Biochemist: The site on this target, a PadR N-terminal domain-containing transcription regulator, mixes lysines and glutamates with small, uncharged helical residues. How does an antibody Fv satisfy the charges while covering the rest?

Target: MKISKELLKGSTSILLLSQLARGDLYGYELVKEIEKRSEGVFALKEGTLYPLLHALEAEQWVESYWSEQQGRKRKYYRITERGLKGLQEKKQEWQAYKVAVERVVGEGWA

Starting Fv: VH: QVQLVQSGAEVKKPGASVKVSCKASGYTFTGYFIHWVRQAPGQGLEWMGYIFPKNGLAKYNEKFKGKATMTSDTSASTAYMELSSLRSDDTAVYYCARARDLLYQYLAYWGQGTTVTVSS VL: DIVMTQSPSTLSASVGDRVTITCKASQSIDSDLAWYQQKPGKAPKLLISDASTLQSGVPSRFSGSGSGTEFTLTISSLQPDDFATYFCQQVDSLPFTFGQGTKLEIK

Modelled complex:
């Protein structure tokens, strides 16, 4: 099932930050881990991934470094302490958004 | 209201450089990417790159690496693009554009364009 | 780089006509496609994002469809204001390439 891009806008930064909170990853790994954990629902593209990573880096929520293993150079991303605080705030915002949407859309009694 | 106002037309000789400005208003300048797009006379559009003004981080189309330098001045809410070692085939209209949002880089807001003419 | 190929390069049509412009990508871009309209001497205007999402203020006679490698822009009943050049752009992968453009002319 594909989620509309409008719905994805509110969650993509929380997805990236949450995976980086588990450990440093390079871009390919980050995409693959999110895709795997979402069972294919979130399949990020280079055109959305890297601008968002760059913006998170500008906010100092994420930092990057080069690492060379087995002759292969890769740019890894790491969440910062500031990013962990931001992640917590975004989780709280997302929960509030989710609750508000469910109240308006309504499933009856909860 | 989002507005991007670019500097005026430039006529340059080969070998010179030019710096085009793009002054932003009506939104938080540091919160969105500014893209640069060129259009040679009678030609289509070419994406040159983008800059995130908050930290000046820029990403270039490889075709323009070494030719274009993108910078920003957050205190002036202005993005810049400098073209070096101008050649006649650098003659074009250069647009700045702002992405609609942070996640998807659809170019919803455009400057009026700056014509750069390179002739001997 | 992903190559975006538009067809036709030039299209002649009359007011009231239904017109269709196509854009092909050299590899799948899912639905990460924009359509722009450009009039002579003016900056491009974003018409459609996400292959089919009409931008605010764009007349409902414009529509977009497609996914993967093949996309269309349709104008259901051409108006005088619609004579312009149309560009597609993919935003799936860097660099964000444009199609070469389709000039829509009055017949």
């Amino acid at each position: 099932m594909k989620i509309s891009k409008e719905l994805l806008k509110g969650s993509t930064s929380i997805l990236l930050l949450s995976q980086l909170a588990r450990g440093d990853l390079y871009g390919y790994e980050l995409v693959k881990e999110i895709e795997k954990r979402s069972e294919g629902v979130f399949a990020l593209k280079e055109g959305t991934l890297y601008p968002l990573l760059h913006a998170l880096e500008a906010e100092q929520w994420v930092e990057s470094y080069w690492s060379e293993q087995q002759g292969r150079k890769r740019k890894y991303y790491r969440i910062t302490e500031r990013g962990l605080k931001g992640l917590q705030e975004k989780k709280q915002e997302w929960q509030a958004y989710k609750v508000a949407v469910e109240r308006v859309v309504g499933e009856g009694w909860a | 209201q989002v507005q991007l106002v670019q500097s005026g037309a430039e006529v340059k000789k080969p070998g010179a450089s030019v710096k085009v400005s793009c002054k932003a208003s009506g939104y938080t300048f540091t919160g969105y990417f500014i893209h640069w797009v060129r259009q040679a006379p009678g030609q289509g559009l070419e994406w040159m790159g983008y800059i995130f003004p908050k930290n000046g981080l820029a990403k270039y189309n490889e075709k323009f690496k070494g030719k274009a330098t993108m910078t920003s001045d957050t205190s002036a809410s202005t993005a810049y693009m400098e073209l070096s070692s101008l050649r006649s085939d650098d003659t074009a209209v250069y647009y700045c554009a702002r992405a609609r949002d942070l996640l998807y880089q659809y170019l919803a807001y455009w400057g009026q364009g700056t014509t750069v003419t390179v002739s001997s | 780089d992903i190559v975006m190929t538009q067809s036709p390069s030039t299209l002649s049509a009359s007011v009231g006509d239904r017109v269709t412009i196509t854009c092909k990508a050299s590899q799948s871009i899912d639905s990460d496609l924009a359509w722009y309209q450009q009039k002579p001497g003016k900056a491009p205007k974003l018409l459609i994002s996400d292959a089919s999402t009409l931008q605010s203020g764009v007349p409902s006679r414009f529509s977009g469809s497609g996914s993967g490698t093949e996309f269309t822009l349709t104008i259901s009943s051409l108006q005088p204001d619609d004579f312009a050049t149309y560009f597609c752009q993919q935003v799936d992968s860097l660099p964000f390439t444009f199609g070469q453009g389709t000039k829509l002319e009055i017949k």

Structural biologist: We can compare a ranked series of variants. All structures and outcomes here are a model's predictions, plausible but not measured. Numbering runs sequentially along each chain, with no antibody scheme. Binder residues are marked heavy or light, and the others are the target's.

Biochemist: The first step is heavy R100K, at an arginine with no stable target contact. Does it reduce affinity?

Structural biologist: No, predicted affinity seems steady. The lysine makes no lasting contact either and keeps the charge, which probably explains the indifference. The start remains the running best.

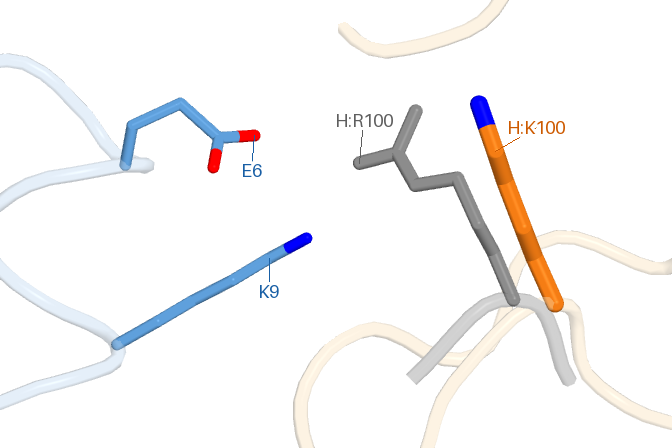
Heavy R100K near target E6 and K9, with the old side chain gray, the new one orange and target residues blue. Dashes in these pictures mark polar contacts in a single prediction; some don't hold up in repeat predictions, and the text doesn't count them.

Biochemist: Heavy K54 lies against A58 and forms a salt bridge with E59, while light D50 pairs with K5, close to the like-charged E6. How would you characterise heavy K54M + light D50Y?

Structural biologist: Very unfavourable: predicted binding suffers badly. No reliable pose emerges. Removing salt bridges on both chains is a plausible cause, though I cannot divide the blame.

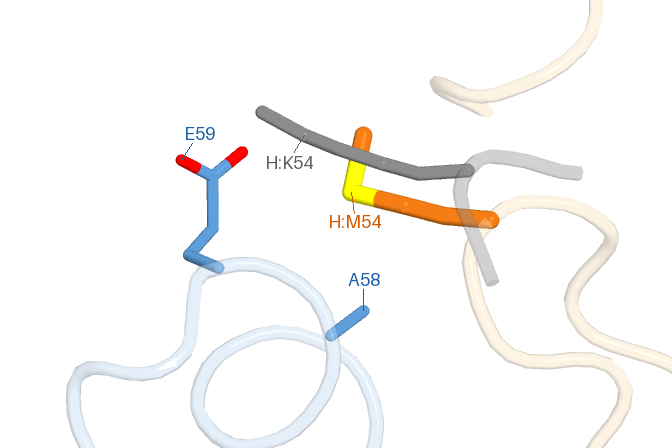
Heavy K54M with target A58 and E59.

Biochemist: Light S31 only grazes K5, whereas light D32 forms a salt bridge with it. Is light S31D + D32L predicted to strengthen or weaken binding?

Structural biologist: Predicted to strengthen it, and this becomes the running best. Light D31 pairs with K2 and K5, and light L32 rests against K45. Moving the acid along the loop seems to serve the lysines better while making room for a nonpolar contact, but this step doesn't separate the replacements.

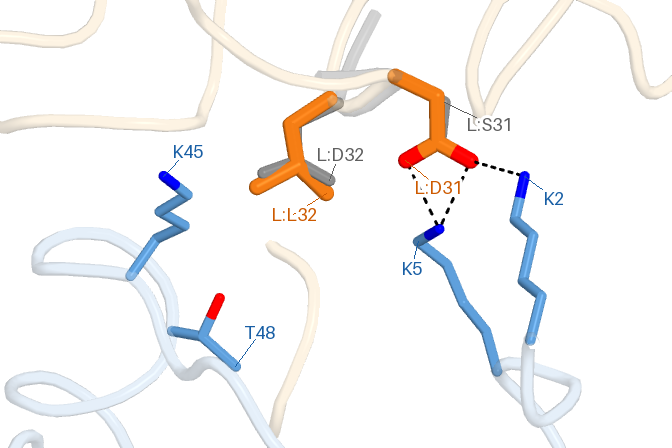
Light S31D + D32L with target K2, K5, K45 and T48.

Biochemist: Heavy F33 sits against P51 and H54. Judge heavy F33K: does binding drop?

Structural biologist: Yes, it drops steeply in the prediction, leaving no trustworthy pose. An aromatic face suits proline and histidine rings, and lysine probably both loses that fit and brings a charge that is costly to bury.

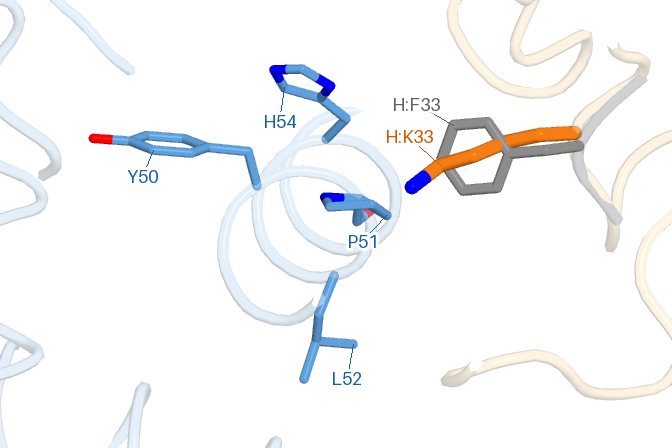
Heavy F33K laid onto the earlier pose, with target Y50, P51, L52 and H54.

Biochemist: Heavy Y50 also touches P51 and H54, hydrogen bonding to the latter, and heavy Y104 lies against K5, K9 and T48. Does heavy Y50G + Y104W bind more tightly than the running best?

Structural biologist: No, it is expected to bind far less tightly, and its placement is uncertain. Glycine removes a whole contacting side chain, and tryptophan may crowd its neighbours. Either could be responsible.

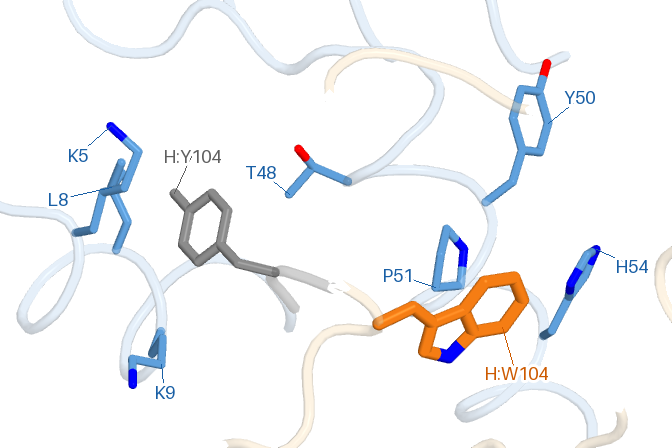
Heavy Y104W laid onto the earlier pose, with target residues including K5, K9 and T48.

Biochemist: Heavy L57 leans on H54, and light V91 just brushes G47. Summarise the consequence of heavy L57Y + light V91Y.

Structural biologist: Essentially unaltered binding is predicted, so neither is kept. Heavy Y57 touches H54 and hydrogen bonds to it, while light Y91 still hardly reaches G47. Elsewhere, heavy F33 loses its packing with H54 and light D30 its packing with K45, though heavy R100 no longer sits near the like-charged K9. Gains and losses may cancel.

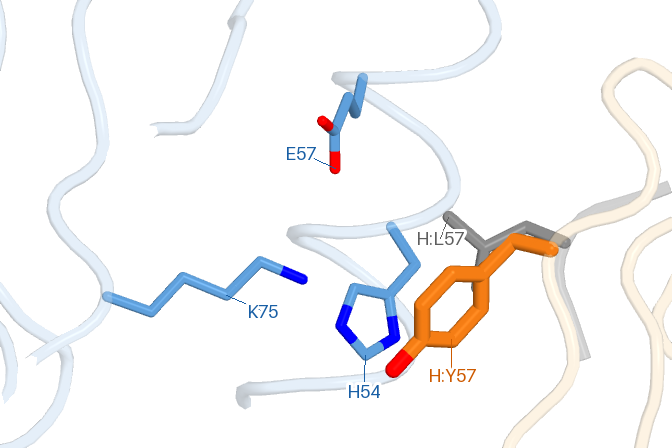
Heavy L57Y with target H54, E57 and K75.

Biochemist: Light D31 pairs with K2 and K5. Does light D31T reduce affinity?

Structural biologist: Yes, predicted affinity seems to decrease. Threonine only skims K5, and the salt bridge from light D30 to K45 goes too. As a lone replacement, this suggests that the acid at light 31 contributes in its own right.

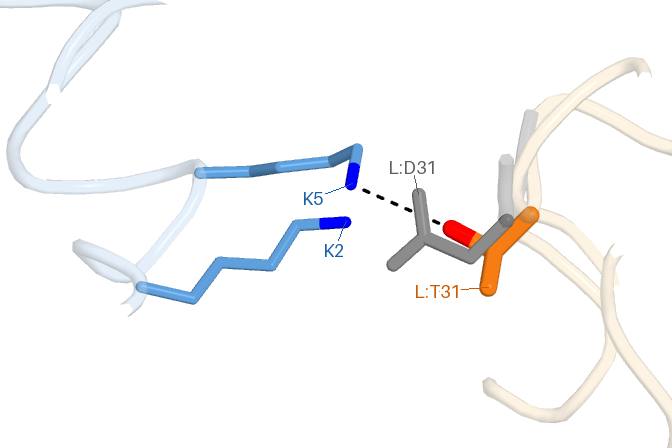
Light D31T with target K2 and K5.

Biochemist: Light D92 lies against K45, forms a salt bridge with it and shares a backbone hydrogen bond with G47, which light F96 covers. What is the effect of light D92K + F96N?

Structural biologist: Strongly unfavourable: modelled binding suffers, with no dependable pose. Lysine would put a positive charge beside K45, and asparagine would withdraw the ring from a glycine that allows close approach. Both may contribute.

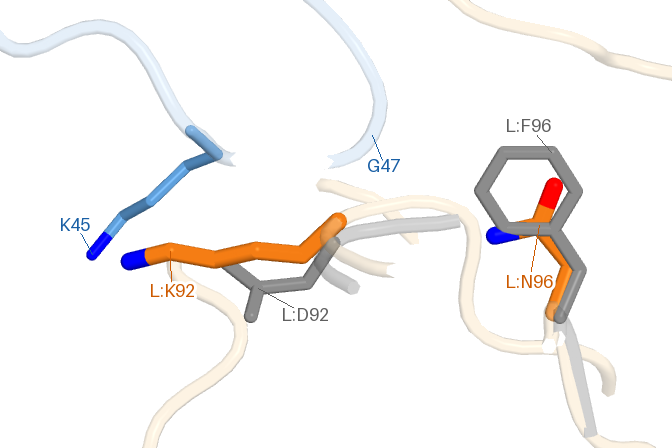
Light D92K + F96N laid onto the earlier pose, with target K45 and G47.

Biochemist: In the third heavy-chain loop, heavy D101 forms a salt bridge with K9, and heavy Q105 rests on P51. Should heavy D101Y + Q105R strengthen or weaken binding?

Structural biologist: It is predicted to weaken it greatly. The new contacts can't be read reliably, but losing an acid and adding a base makes the loop more positive, which probably suits the nearby lysines poorly.

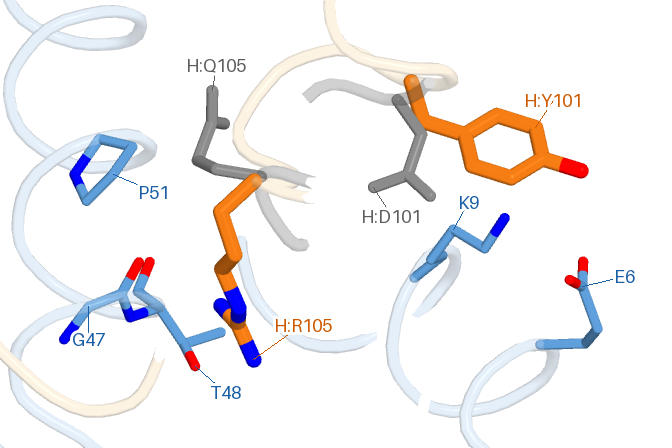
Heavy D101Y + Q105R laid onto the earlier pose, with target residues including K9, T48 and P51.

Biochemist: Take heavy F33P + light D31S, replacing the ring on P51 and H54 and the acid paired with K2 and K5. Does binding drop?

Structural biologist: Yes, computed binding drops. Heavy P33 holds no steady contact, and light S31 scarcely meets K5, so both losses may count. The fall is smaller than with heavy F33K, hinting that lysine there does harm beyond removing the ring.

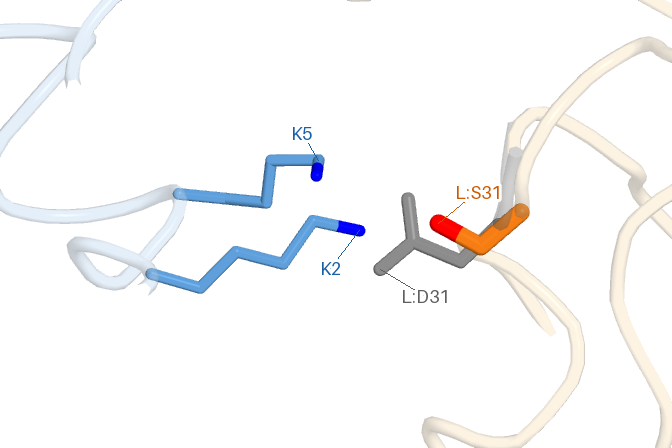
Light D31S with target K2 and K5.

Biochemist: Heavy Y104F removes the hydroxyl from the ring lying against K5, K9 and T48. Does it bind more tightly than the running best?

Structural biologist: No, about as tightly in the model, so tyrosine stays. Phenylalanine meets the same residues, and heavy L57 gains a contact with E57. The ring appears to do the work, presumably against the lysines' hydrocarbon stems.

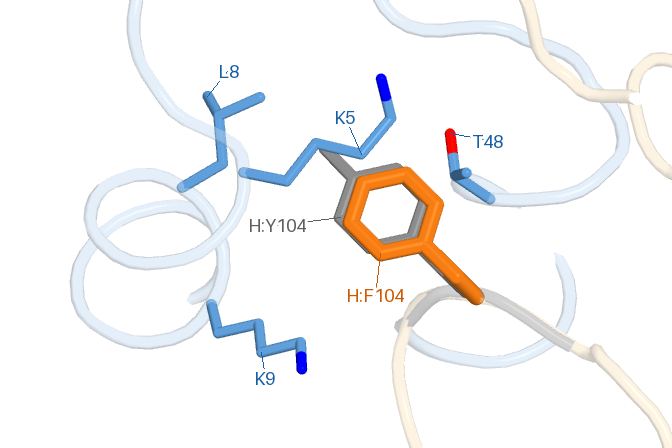
Heavy Y104F with target K5, L8, K9 and T48.

Biochemist: Heavy K54 touches A58 and pairs with E59, while light D92 engages K45 and the G47 backbone. Sum up heavy K54R + light D92Q.

Structural biologist: Sharply reduced binding is predicted, without a credible pose. Arginine preserves its position's charge and glutamine doesn't, so I suspect the lost pairing with K45, although the bulkier arginine could also fit badly.

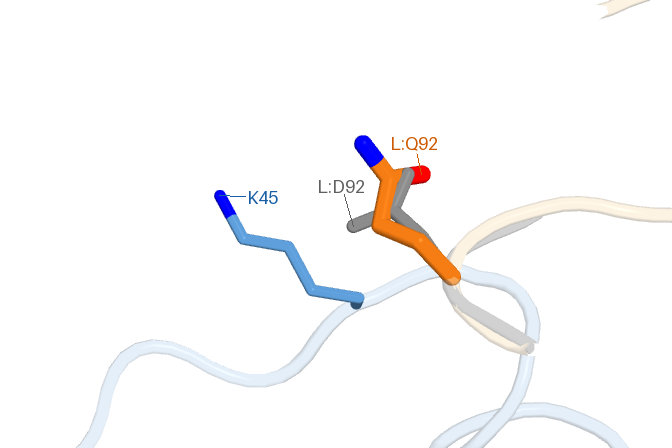
Light D92Q with target K45.

Biochemist: Heavy L57N puts a polar group in place of the leucine on H54. Does it lower affinity?

Structural biologist: No, modelled affinity seems steady, and the running best stands. Asparagine hydrogen bonds to E57 instead, while light D30 loses its packing against K45. Heavy 57 seems able to trade one modest contact for another.

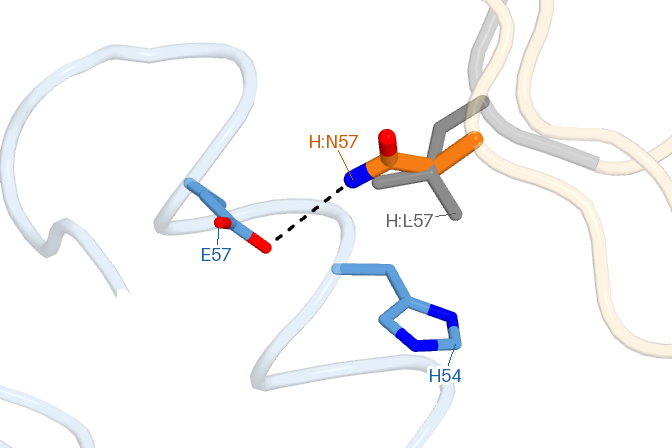
Heavy L57N with target H54 and E57.

Biochemist: Light L32 and light D92 both touch K45, the latter adding its salt bridge and its backbone bond to G47. Characterise light L32M + D92Y.

Structural biologist: Unfavourable: predicted binding suffers severely, and the pose is unresolved. Lysine, glutamine and tyrosine at light 92 all accompany large losses, which points to the aspartate. Each comes with another replacement, however, so that remains an inference.

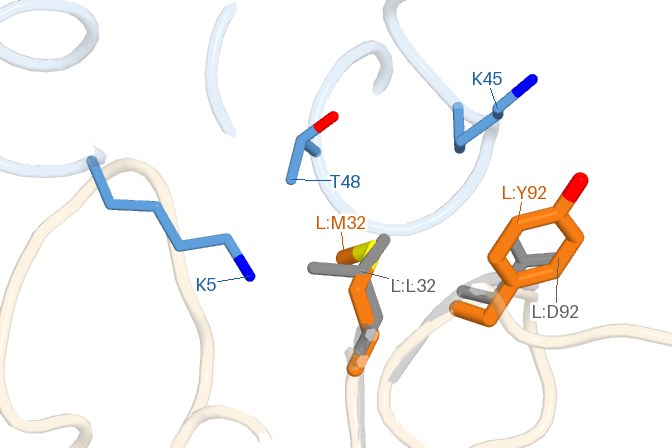
Light L32M + D92Y with target K5, K45 and T48.

Biochemist: Heavy Y104 contacts K5, K9 and T48, and light S93 lightly brushes E46 and G47. Is heavy Y104E + light S93H expected to strengthen or weaken binding?

Structural biologist: Expected to weaken it a great deal, with no convincing pose. An acid near lysines sounds attractive, but glutamate probably cannot replace the ring's broad packing. The histidine may cost something too.

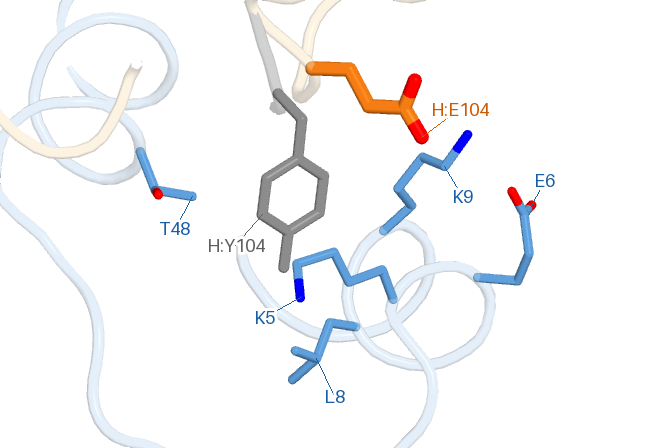
Heavy Y104E laid onto the earlier pose, with target K5, E6, L8, K9 and T48.

Biochemist: Heavy N55Y + Y104S changes the asparagine resting on A58 and that same ring on K5, K9 and T48. Does binding fall?

Structural biologist: Yes, predicted binding falls a long way, and no arrangement is reliable. Serine may be too small to fill the ring's place, consistent with phenylalanine being tolerated, but I cannot exclude crowding from heavy Y55.

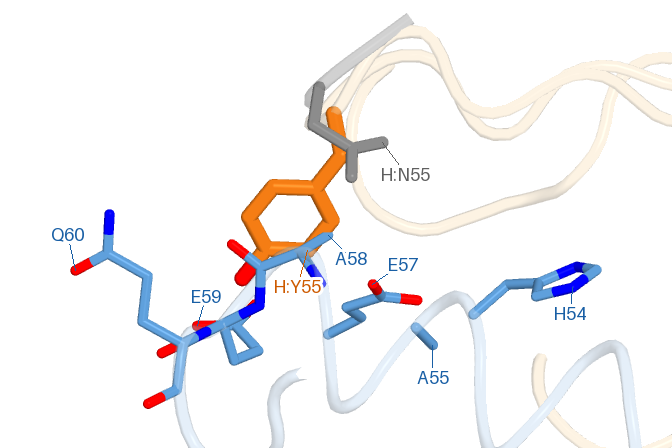
Heavy N55Y laid onto the earlier pose, with target residues including H54, E57, A58 and E59.

Biochemist: Light L94 has a backbone hydrogen bond with E46. Does light L94F bind more tightly than the running best?

Structural biologist: Yes, more tightly by prediction, and it is carried forward. Phenylalanine spreads across E46, G47, Y50 and P51. That wider packing apparently outweighs losing the salt bridge between light D50 and K5.

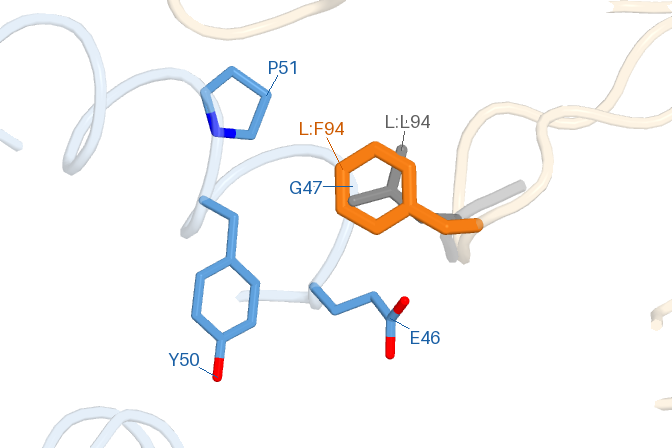
Light L94F with target E46, G47, Y50 and P51.

Biochemist: Which design ranks highest overall?

Structural biologist: The one with light S31D + D32L + L94F and an unchanged heavy chain. It is predicted to bind far better than the start, with moderate confidence in the modelled interface.

Its sequence: VH: QVQLVQSGAEVKKPGASVKVSCKASGYTFTGYFIHWVRQAPGQGLEWMGYIFPKNGLAKYNEKFKGKATMTSDTSASTAYMELSSLRSDDTAVYYCARARDLLYQYLAYWGQGTTVTVSS VL: DIVMTQSPSTLSASVGDRVTITCKASQSIDDLLAWYQQKPGKAPKLLISDASTLQSGVPSRFSGSGSGTEFTLTISSLQPDDFATYFCQQVDSFPFTFGQGTKLEIK

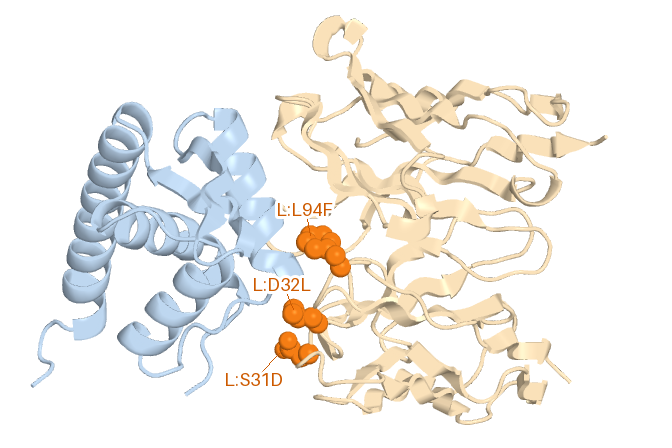
The whole final complex, with the target pale blue, the binder pale orange and side chains that differ from the start as orange spheres.

Biochemist: So what does this target want from a binder?

Structural biologist: The predictions favour acids facing its lysines. In the final model, light D31 pairs with K5, light D30 with K45 and heavy D101 with K9, while light D92 lies against K45 and bonds to the G47 backbone. Heavy K54 supplies the opposite charge for E59. Of these, only light D31 is supported by a lone replacement.

They also favour aromatic rings over the patch from G47 to H54, most clearly light F94 and heavy F33, with heavy Y50 and light F96 alongside. Heavy 104 takes tyrosine or phenylalanine, and leucines at heavy 103 and light 32 add nonpolar packing. Heavy 57 tolerates varied side chains, and heavy 100 accepts lysine.

They argue against a lysine at heavy 33, against stripping acids from beside the target's lysines, and against exchanging interface rings for small or charged side chains, even where an opposite charge lies close by.